# Recognition of 6-carboxy-5,6,7,8-tetrahydropterin synthase by an antibody Fv

An aspartate on a short helix, approached by four consecutive residues of one antibody loop, marks this site on bacterial 6-carboxy-5,6,7,8-tetrahydropterin synthase. Every structure and effect described here is predicted, and none rests on a binding measurement.

Target: MPKWIVSKSIEIDASHIVEGYNGPCARLHGHRWRIEASIIVEKLNEIGIGIDFSEIKQKLENLNLDHQHLNDIISPATAESLAKYIFDTLKQQGLNVLKVTVWETPNNKIEYSDD

Starting Fv: VH: QVQLQESGAELVRPGASVKLSCKASGYTSNVYLINWVKQRPGQGLEWIGNIIMPPDYINYNQKFKDKATLTVDKSSNTAYIQLSSPTSEDSAVYYCTRKENNVQYWGQGTTLTVSA VL: DIQLTQSPALMSASPGEKVTMTCSASSSIYTVYWYQQKPRSSPKPWIYLTSNLASGVPARFSGSGSGTSYSLTISSMEAEDAATYYCQQSSYNLITFGGGTKLELK

Computed backbone of the complex, before any changes:
């Protein structure tokens, strides 16, 4: 059965405190995060489109994560938790999510999916 | 300063649906996140679930999934918990909480009594 | 589901004594929060992110721990410290509370 995977990313500026054993003092960090949703589409509409990139973008923007302190929204406030939160949210909204990818920095990414 | 104002005490008969409210103010975030916590007399704290708006994400403790329904009225910044088919086991104080800058602020609690 | 076990469930201390209570997790967690609750009052935030004191909390309180073992310590007991203390964890937006440690003035 053919399928398409439609991906869209946005960037947000958000702060977090790294939670863990070896953090004797909480240190506030700000990052420019890149978050990306990859959506499985099995059917196309009459003009050959599965899901509009702008729809995925709008759903990511509607998370309102930009300029937020992530520790107030997710716990632990890690790239892993952020990816899972976004995945679970989009799935609850009815999207067939393949995975969510989060870059904490340009060179470090986390991918979250379930099977 | 974050403030959470909960509705007044309720006395209900078994099976009569009940809805408790929590109005939040004094926060700086444009994400509305409210937790609900149950405490029976002389007992500890139990997390019921939370609602995050936007994006209207709801998280339930599995124990309460079929008991509680969480909603938010964004226009009034009011969160609600509705308890289905209340029994005496649902008699408790119900708190709403909100995290702001790593600190969890608590409402004053709403006492629910389900009569025998 | 992660369970938090607080020990002891009940303890007493005289003024000036050092108090230590524990919060043990059934599996490794990232951090704990502590709350103080007095009778007929809502819980108050006490310690966040394992070791940080909430606003207005006296310096005699401290928190520590990692993995599955966390503690709250009062260096010198005062009468106003008599209360029930709860620990809490959050993992992937699922919240668990411990059963509480009731601290009484001796």
């Amino acid at each position: 059965m053919p399928k398409w995977i439609v991906s869209k990313s946005i960037e947000i500026d958000a702060s977090h405190i790294v939670e863990g054993y070896n953090g004797p003092c909480a240190r506030l960090h700000g990052h420019r995060w890149r978050i990306e949703a990859s959506i499985i589409v099995e059917k196309l509409n009459e003009i050959g489109i599965g899901i509009d990139f702008s729809e995925i973008k709008q759903k990511l923007e509607n998370l309102n994560l930009d300029h937020q302190h992530l520790n107030d929204i997710i716990s632990p406030a890690t790239a892993e938790s952020l990816a899972k939160y976004i995945f679970d949210t989009l799935k609850q909204q009815g999207l067939n999510v393949l995975k969510v990818t989060v870059w904490e920095t340009p060179n470090n990414k986390i991918e979250y999916s379930d099977d | 300063q974050v403030q959470l104002q909960e509705s007044g005490a309720e006395l209900v008969r078994p099976g009569a649906s009940v809805k408790l409210s929590c109005k939040a103010s004094g926060y700086t975030s444009n994400v509305y996140l409210i937790n609900w916590v149950k405490q029976r007399p002389g007992q500890g704290l139990e997390w019921i679930g939370n609602i995050i708006m936007p994006p209207d994400y709801i998280n339930y403790n599995q124990k309460f999934k079929d008991k509680a329904t969480l909603t938010v009225d964004k226009s009034s910044n009011t969160a609600y918990i509705q308890l289905s088919s209340p029994t005496s086991e649902d008699s408790a104080v119900y708190y709403c909480t909100r995290k702001e800058n790593n600190v969890q602020y608590w409402g004053q609690g709403t006492t629910l009594t389900v009569s025998a | 589901d992660i369970q938090l076990t607080q020990s002891p469930a009940l303890m007493s201390a005289s003024p000036g004594e050092k108090v230590t209570m524990t919060c043990s997790a059934s599996s490794s967690i990232y951090t704990v929060y502590w709350y103080q609750q007095k009778p007929r009052s809502s819980p108050k935030p006490w310690i966040y992110l394992t070791s940080n004191l909430a606003s207005g909390v006296p310096a005699r309180f401290s928190g520590s721990g990692s993995g599955t073992s966390y503690s709250l310590t009062i260096s010198s007991m005062e009468a106003e410290d008599a209360a029930t203390y709860y620990c809490q964890q959050s993992s992937y937006n699922l919240i668990t509370f411990g059963g509480g440690t009731k601290l009484e003035l001796k």

HC and LC denote the binder's heavy and light chains, each numbered sequentially. The aspartate is target D72. Each trial modifies the working design, the best so far.

## Trial 1: HC V31S

HC V31, in CDR-H1, packs against target N64, Q68 and I73. Taken alone, V31S is predicted to bind about as tightly as the working design, which stands. Serine hydrogen-bonds to N64, and LC N93 gains bonds to target S75, perhaps offsetting the lost packing.

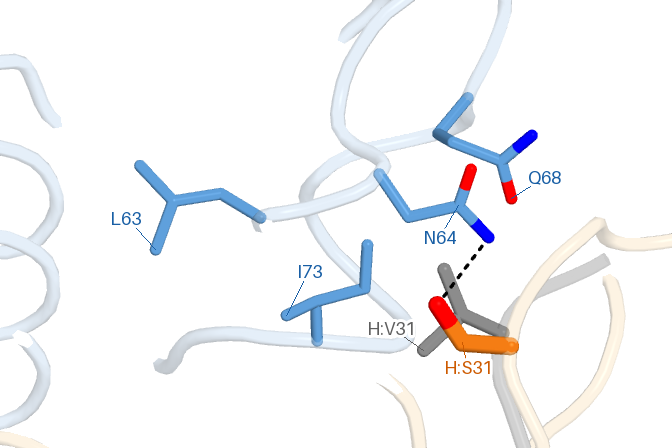
HC V31S beside target N64, Q68 and I73, with the old side chain gray, the new orange and the target blue. Throughout, dashed lines are the polar contacts of just the one model drawn; a bond that most other predictions lack is treated as absent in the text.

## Trial 2: LC T31V

LC T31, in CDR-L1, rests against target E19. In predicted affinity, T31V is indistinguishable from the working design and is not kept. The similarly shaped valine makes the same contact, so the hydroxyl seems dispensable.

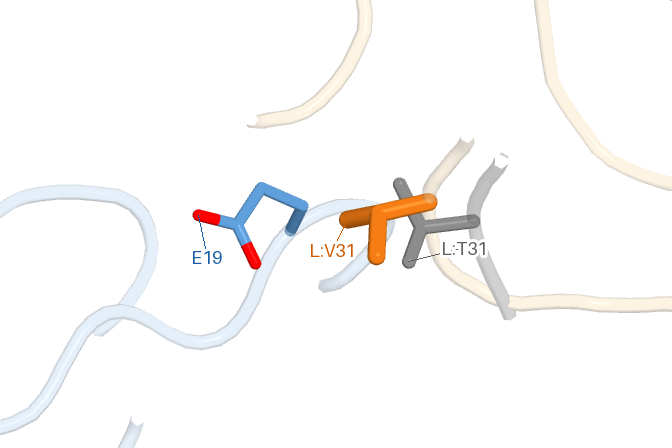
LC T31V beside target E19.

## Trial 3: HC N30T + HC Y57F + LC S91D

HC N30 hydrogen-bonds to target N64 and Q68. HC Y57, in CDR-H2, lies along target helix residues Y85, D88, T89 and Q92, while LC S91 grazes S75 and P76. With these changes the Fv becomes a stronger predicted binder and the new working design. All three positions keep their contacts, and LC S90 now bonds to target S75 through its side chain instead of its backbone. No single change can be credited.

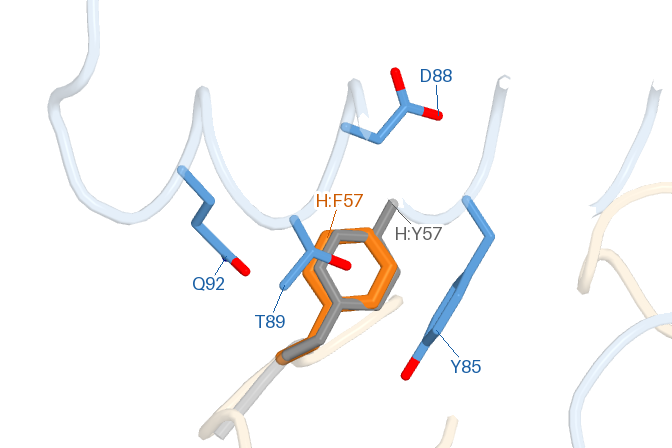
HC Y57F beside target Y85, D88, T89 and Q92.

## Trial 4: HC F57Y + LC Y92I + LC N93D

HC F57 covers that helix. In CDR-L3, LC Y92 pairs backbones with target S75 and packs against P76, S81 and K84, while LC N93 brushes the I73–S75 stretch and Y85. For predicted binding, the combination is highly detrimental. No reliable pose emerges. The starting design accommodates HC Y57, so suspicion falls on the LC changes.

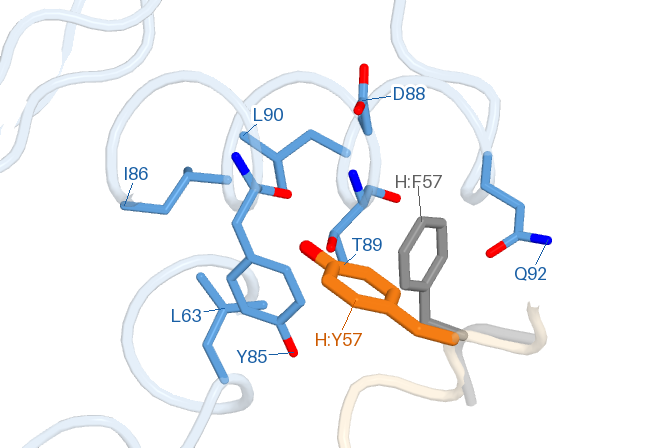
HC F57Y overlaid on the earlier pose, near target Y85, D88, T89 and Q92.

## Trial 5: HC P54L + HC P55M + LC Y30Q

HC P54 touches target N62 and N64, HC P55 touches L63 and T89, and LC Y30 leans on P76. The prediction is a large loss of affinity. The complex cannot be modelled dependably. Removing both prolines may loosen CDR-H2, though the lost tyrosine ring could also matter.

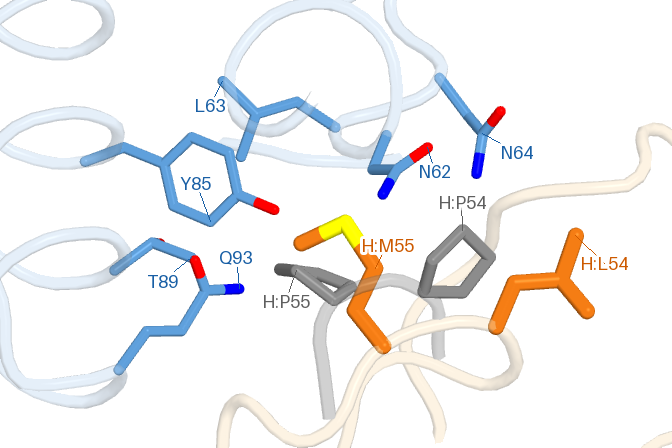
HC P54L + HC P55M near target N62, L63, N64 and T89.

## Trial 6: LC Y92H

LC Y92 spans target P76, S81 and K84. Alone, Y92H is expected to bind far less tightly than the working design. Its placement is unresolved. A smaller, more polar ring may cover proline and the lysine's hydrocarbon stem poorly.

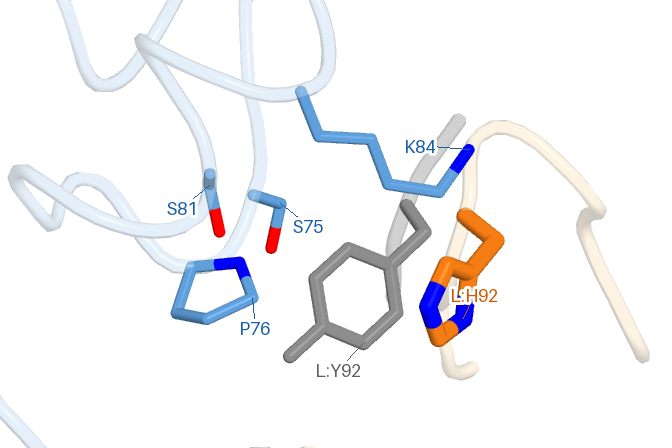
LC Y92H overlaid on the earlier pose, near target S75, P76, S81 and K84.

## Trial 7: HC N101L

HC N101, in CDR-H3, hydrogen-bonds to target D72 through its backbone. N101L comes out far looser in the prediction, without a trustworthy pose. Leucine could make the same bond, so the contacts do not explain this. Asparagine may favor a turn that the loop needs.

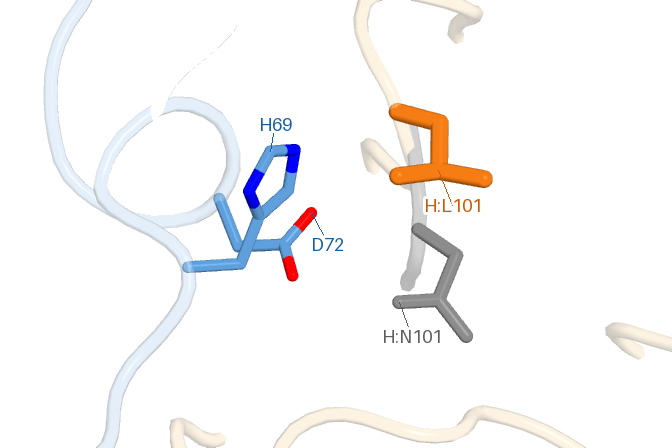
HC N101L near target H69 and D72.

## Trial 8: HC F57P

HC F57 contacts target Y85, D88, T89 and Q92. With proline there, the Fv is a weaker predicted binder. P57 reaches only T89, and HC P54 loses target N64. A broad ring probably suits this helix because it spans successive turns.

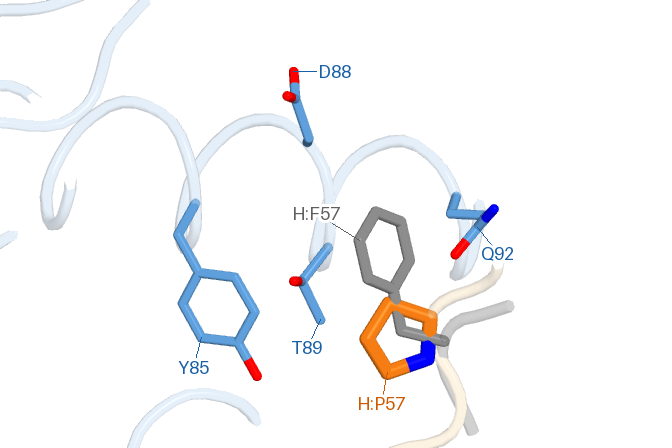
HC F57P beside target Y85, D88, T89 and Q92.

## Trial 9: LC N93E

LC N93 lightly touches target I73, I74, S75 and Y85. N93E is strongly detrimental to modelled binding, and no convincing complex forms. A longer, charged side chain may fit badly beside backbone carbonyls and nonpolar groups.

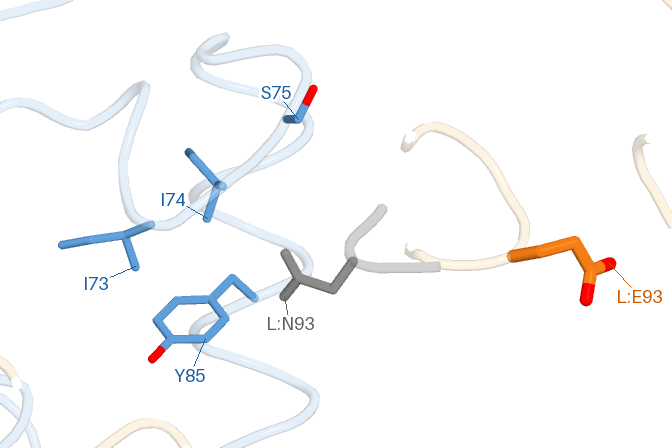
LC N93E overlaid on the earlier pose, near target I73, I74, S75 and Y85.

## Trial 10: HC F57L + HC N101E + LC Y30R

HC F57 lies on the target helix, HC N101 bonds to target D72, and LC Y30 covers target P76. The calculation points to a steep fall in affinity. With no credible pose, the cause is open: two aromatic rings go, and an acid arrives near D72.

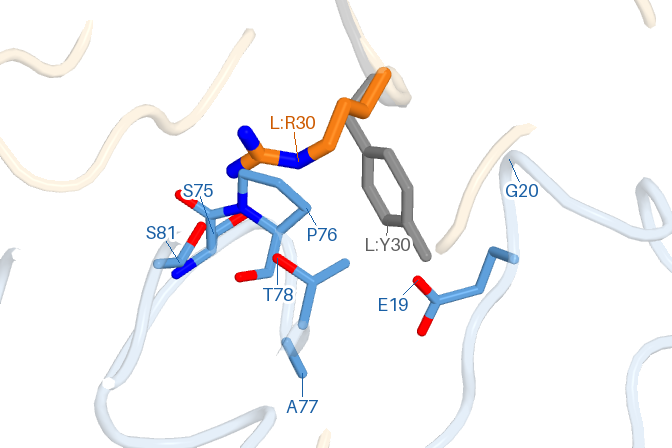
LC Y30R overlaid on the earlier pose, near target E19, S75 and P76.

## Trial 11: HC N102Q

HC N102 bonds to target H69 through its side chain and to D72 through its backbone. By itself, N102Q is predicted to bind far less tightly. The docking is uncertain, but one extra methylene plausibly prevents both bonds from forming together.

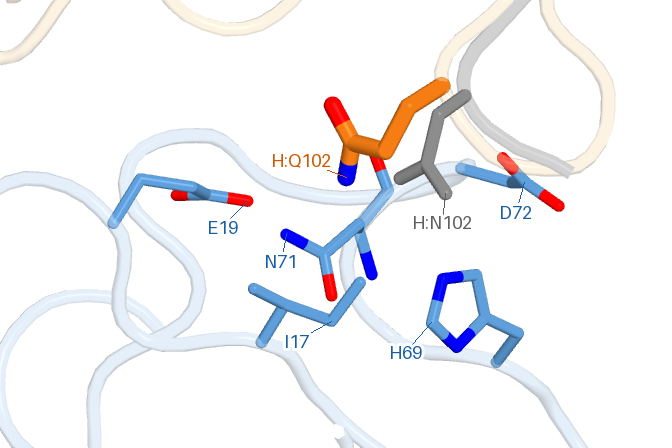
HC N102Q overlaid on the earlier pose, near target H69, N71 and D72.

## Trial 12: HC N101T + LC Y30K + LC S90K

HC N101 bonds to target D72, LC Y30 packs against target P76, and LC S90 bonds to target S75. Predicted binding is much looser, with no well-defined pose. Lysine may crowd the space that serine occupies, but the three effects cannot be separated.

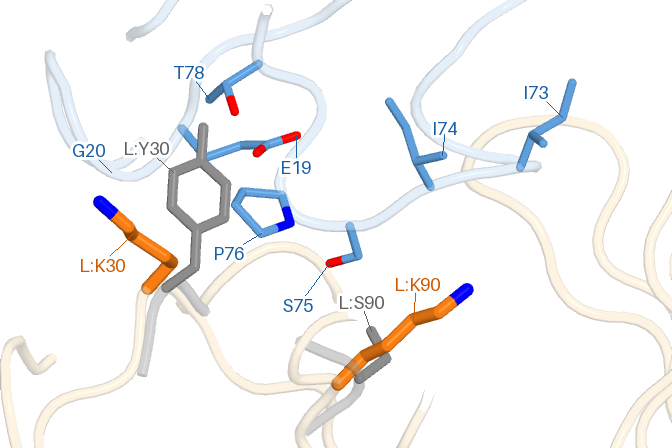
LC Y30K + LC S90K overlaid on the earlier pose, near target E19, S75 and P76.

## Trial 13: HC E100H

HC E100 holds its carboxylate close to that of target D72. With histidine in its place, the Fv is a stronger predicted binder and becomes the working design. H100 only skims D72, and LC S90 regains its backbone bond to target S75. The gain probably reflects relief of charge repulsion.

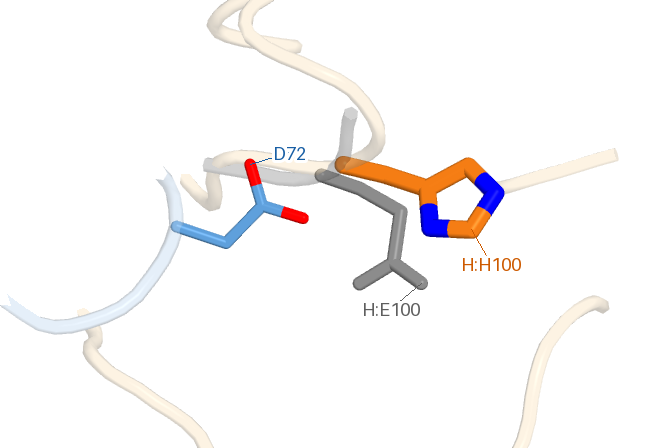
HC E100H beside target D72.

## Trial 14: HC P55T + HC N101L + LC N93D

HC P55 packs against target L63 and T89, and HC N101 bonds to D72. LC N93 now bonds to the backbone of target I73 and S75. For computed binding, the set is severely detrimental. The Fv shifts pose: L101 still bonds to D72 and touches I74, but T55 drifts toward target A26 and D93 toward L28 and H69. Aspartate's inability to donate side-chain hydrogen bonds may contribute, although N101L already fares badly alone.

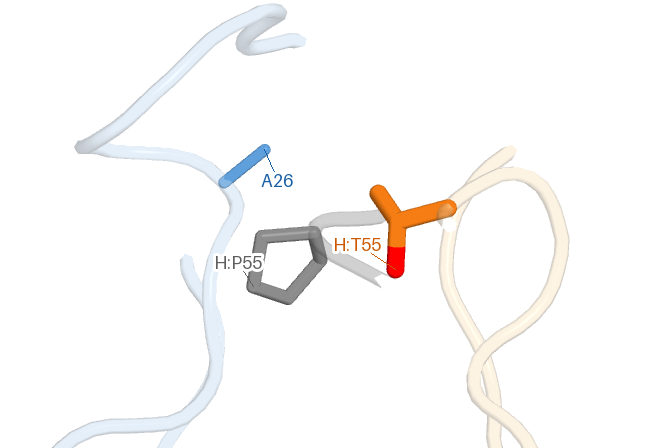
HC P55T near target A26, with the old binder overlaid on the new pose.

## Trial 15: HC L33I + LC L49Y + LC Y92F

HC L33 grazes target D72 and I73. LC L49, in CDR-L2, packs against target I17 and E19, and LC Y92 against S81 and K84. The prediction is a gain in affinity, and this becomes the working design. I33 and F92 keep their predecessors' contacts. Y49 trades I17 for packing and a hydrogen bond with target N71, while LC Y30 loses a backbone bond to target G20. Tyrosine's reach at LC 49 is a plausible cause, but no trial isolates it.

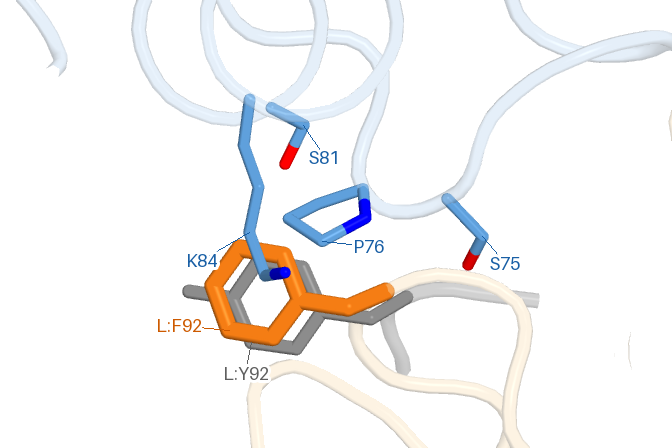
LC Y92F beside target S75, P76, S81 and K84.

## Trial 16: HC I58T + HC N101L + LC S90E

The backbones of HC I58 and HC N101 bond to target Q92 and D72, respectively, and LC S90 bonds twice to target S75. The variant is expected to bind far less tightly. L101 keeps its bond, but T58 and E90 each lose a backbone bond, and HC K99 no longer packs against target N71. The losses may add up.

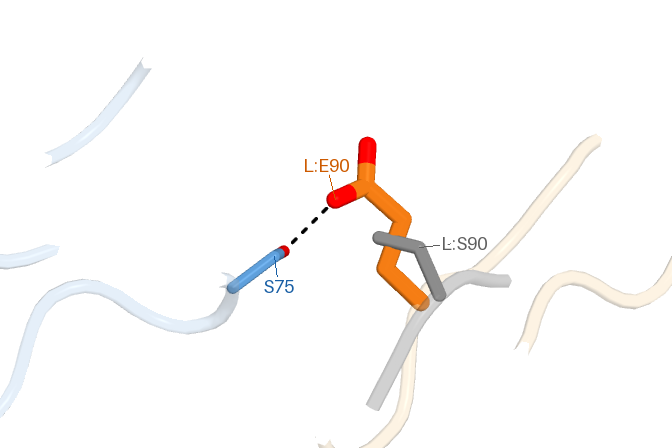
LC S90E beside target S75.

## Trial 17: HC P55T + HC N102S + LC S90E

HC P55 sits against target L63 and T89, HC N102 bridges target H69 and D72, and LC S90 holds target S75. Modelled binding is far looser. S102 keeps both bonds and T55 adds one to target Y85. However, E90 loses its backbone bond, HC T30 releases target N64 and Q68, and HC F57 leaves Y85. The new contacts apparently cannot repay these losses.

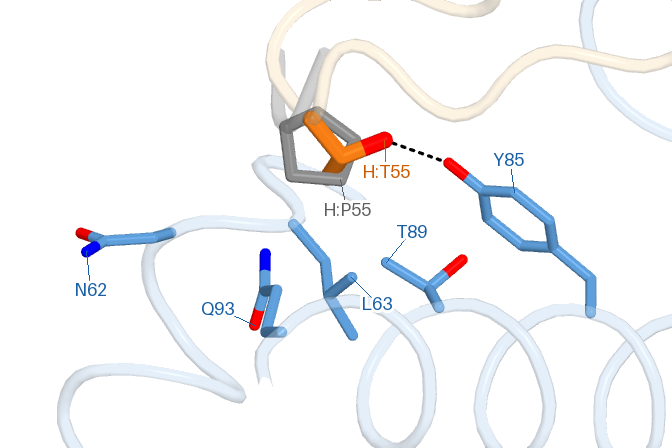
HC P55T beside target L63, Y85 and T89.

## Trial 18: HC P55L + LC T31D + LC Y33K

HC P55 contacts target L63 and T89, LC T31 contacts E19, and LC Y33 brushes E19 and S75. With these replacements the Fv is a far weaker predicted binder, lacking a reliable pose. D31 may repel E19, and CDR-H2 again loses a proline, but neither effect is isolated.

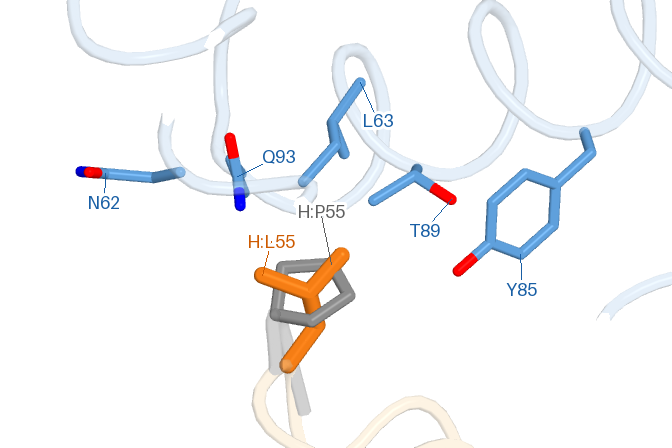
HC P55L near target L63, Y85 and T89.

## The final design

The best design comes from trial 15 and carries HC N30T + L33I + Y57F + E100H and LC L49Y + S91D + Y92F. It is predicted to bind far better than the start, with moderate confidence in the modelled interface.

Final Fv: VH: QVQLQESGAELVRPGASVKLSCKASGYTSTVYIINWVKQRPGQGLEWIGNIIMPPDFINYNQKFKDKATLTVDKSSNTAYIQLSSPTSEDSAVYYCTRKHNNVQYWGQGTTLTVSA VL: DIQLTQSPALMSASPGEKVTMTCSASSSIYTVYWYQQKPRSSPKPWIYYTSNLASGVPARFSGSGSGTSYSLTISSMEAEDAATYYCQQSDFNLITFGGGTKLELK

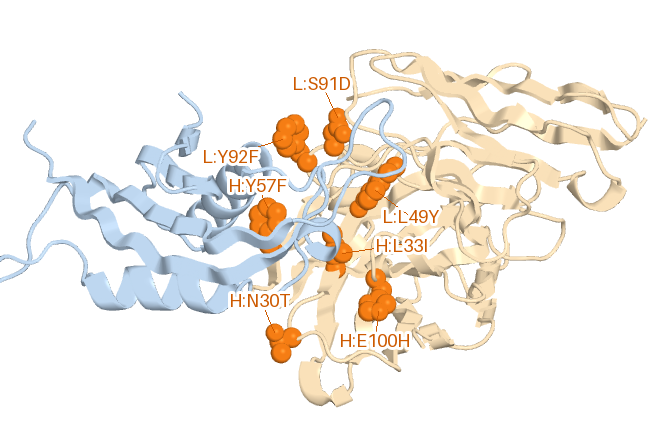
The final complex, with the target pale blue, the binder pale orange and the changed side chains as orange spheres.

## What the target wants

Around target D72, the predictions favor backbone hydrogen bonds from asparagines at HC 101 and 102, with histidine preferred to an acid at HC 100. Along the target I73–P76 stretch, they favor a small serine at LC 90 and a neutral amide at LC 93.

Broad aromatic rings suit HC 57, on the target helix, and LC 92, against target S81 and K84. HC T30 bonds to target N64 and Q68, and LC Y49 to N71. HC 31 tolerates serine, and LC 31 valine.

The predictions discourage leucine at HC 101, glutamine at HC 102, proline at HC 57, histidine at LC 92 and acids at LC 93. They also favor keeping HC P54, HC P55, LC Y30 and LC S90, although that evidence comes only from combined changes.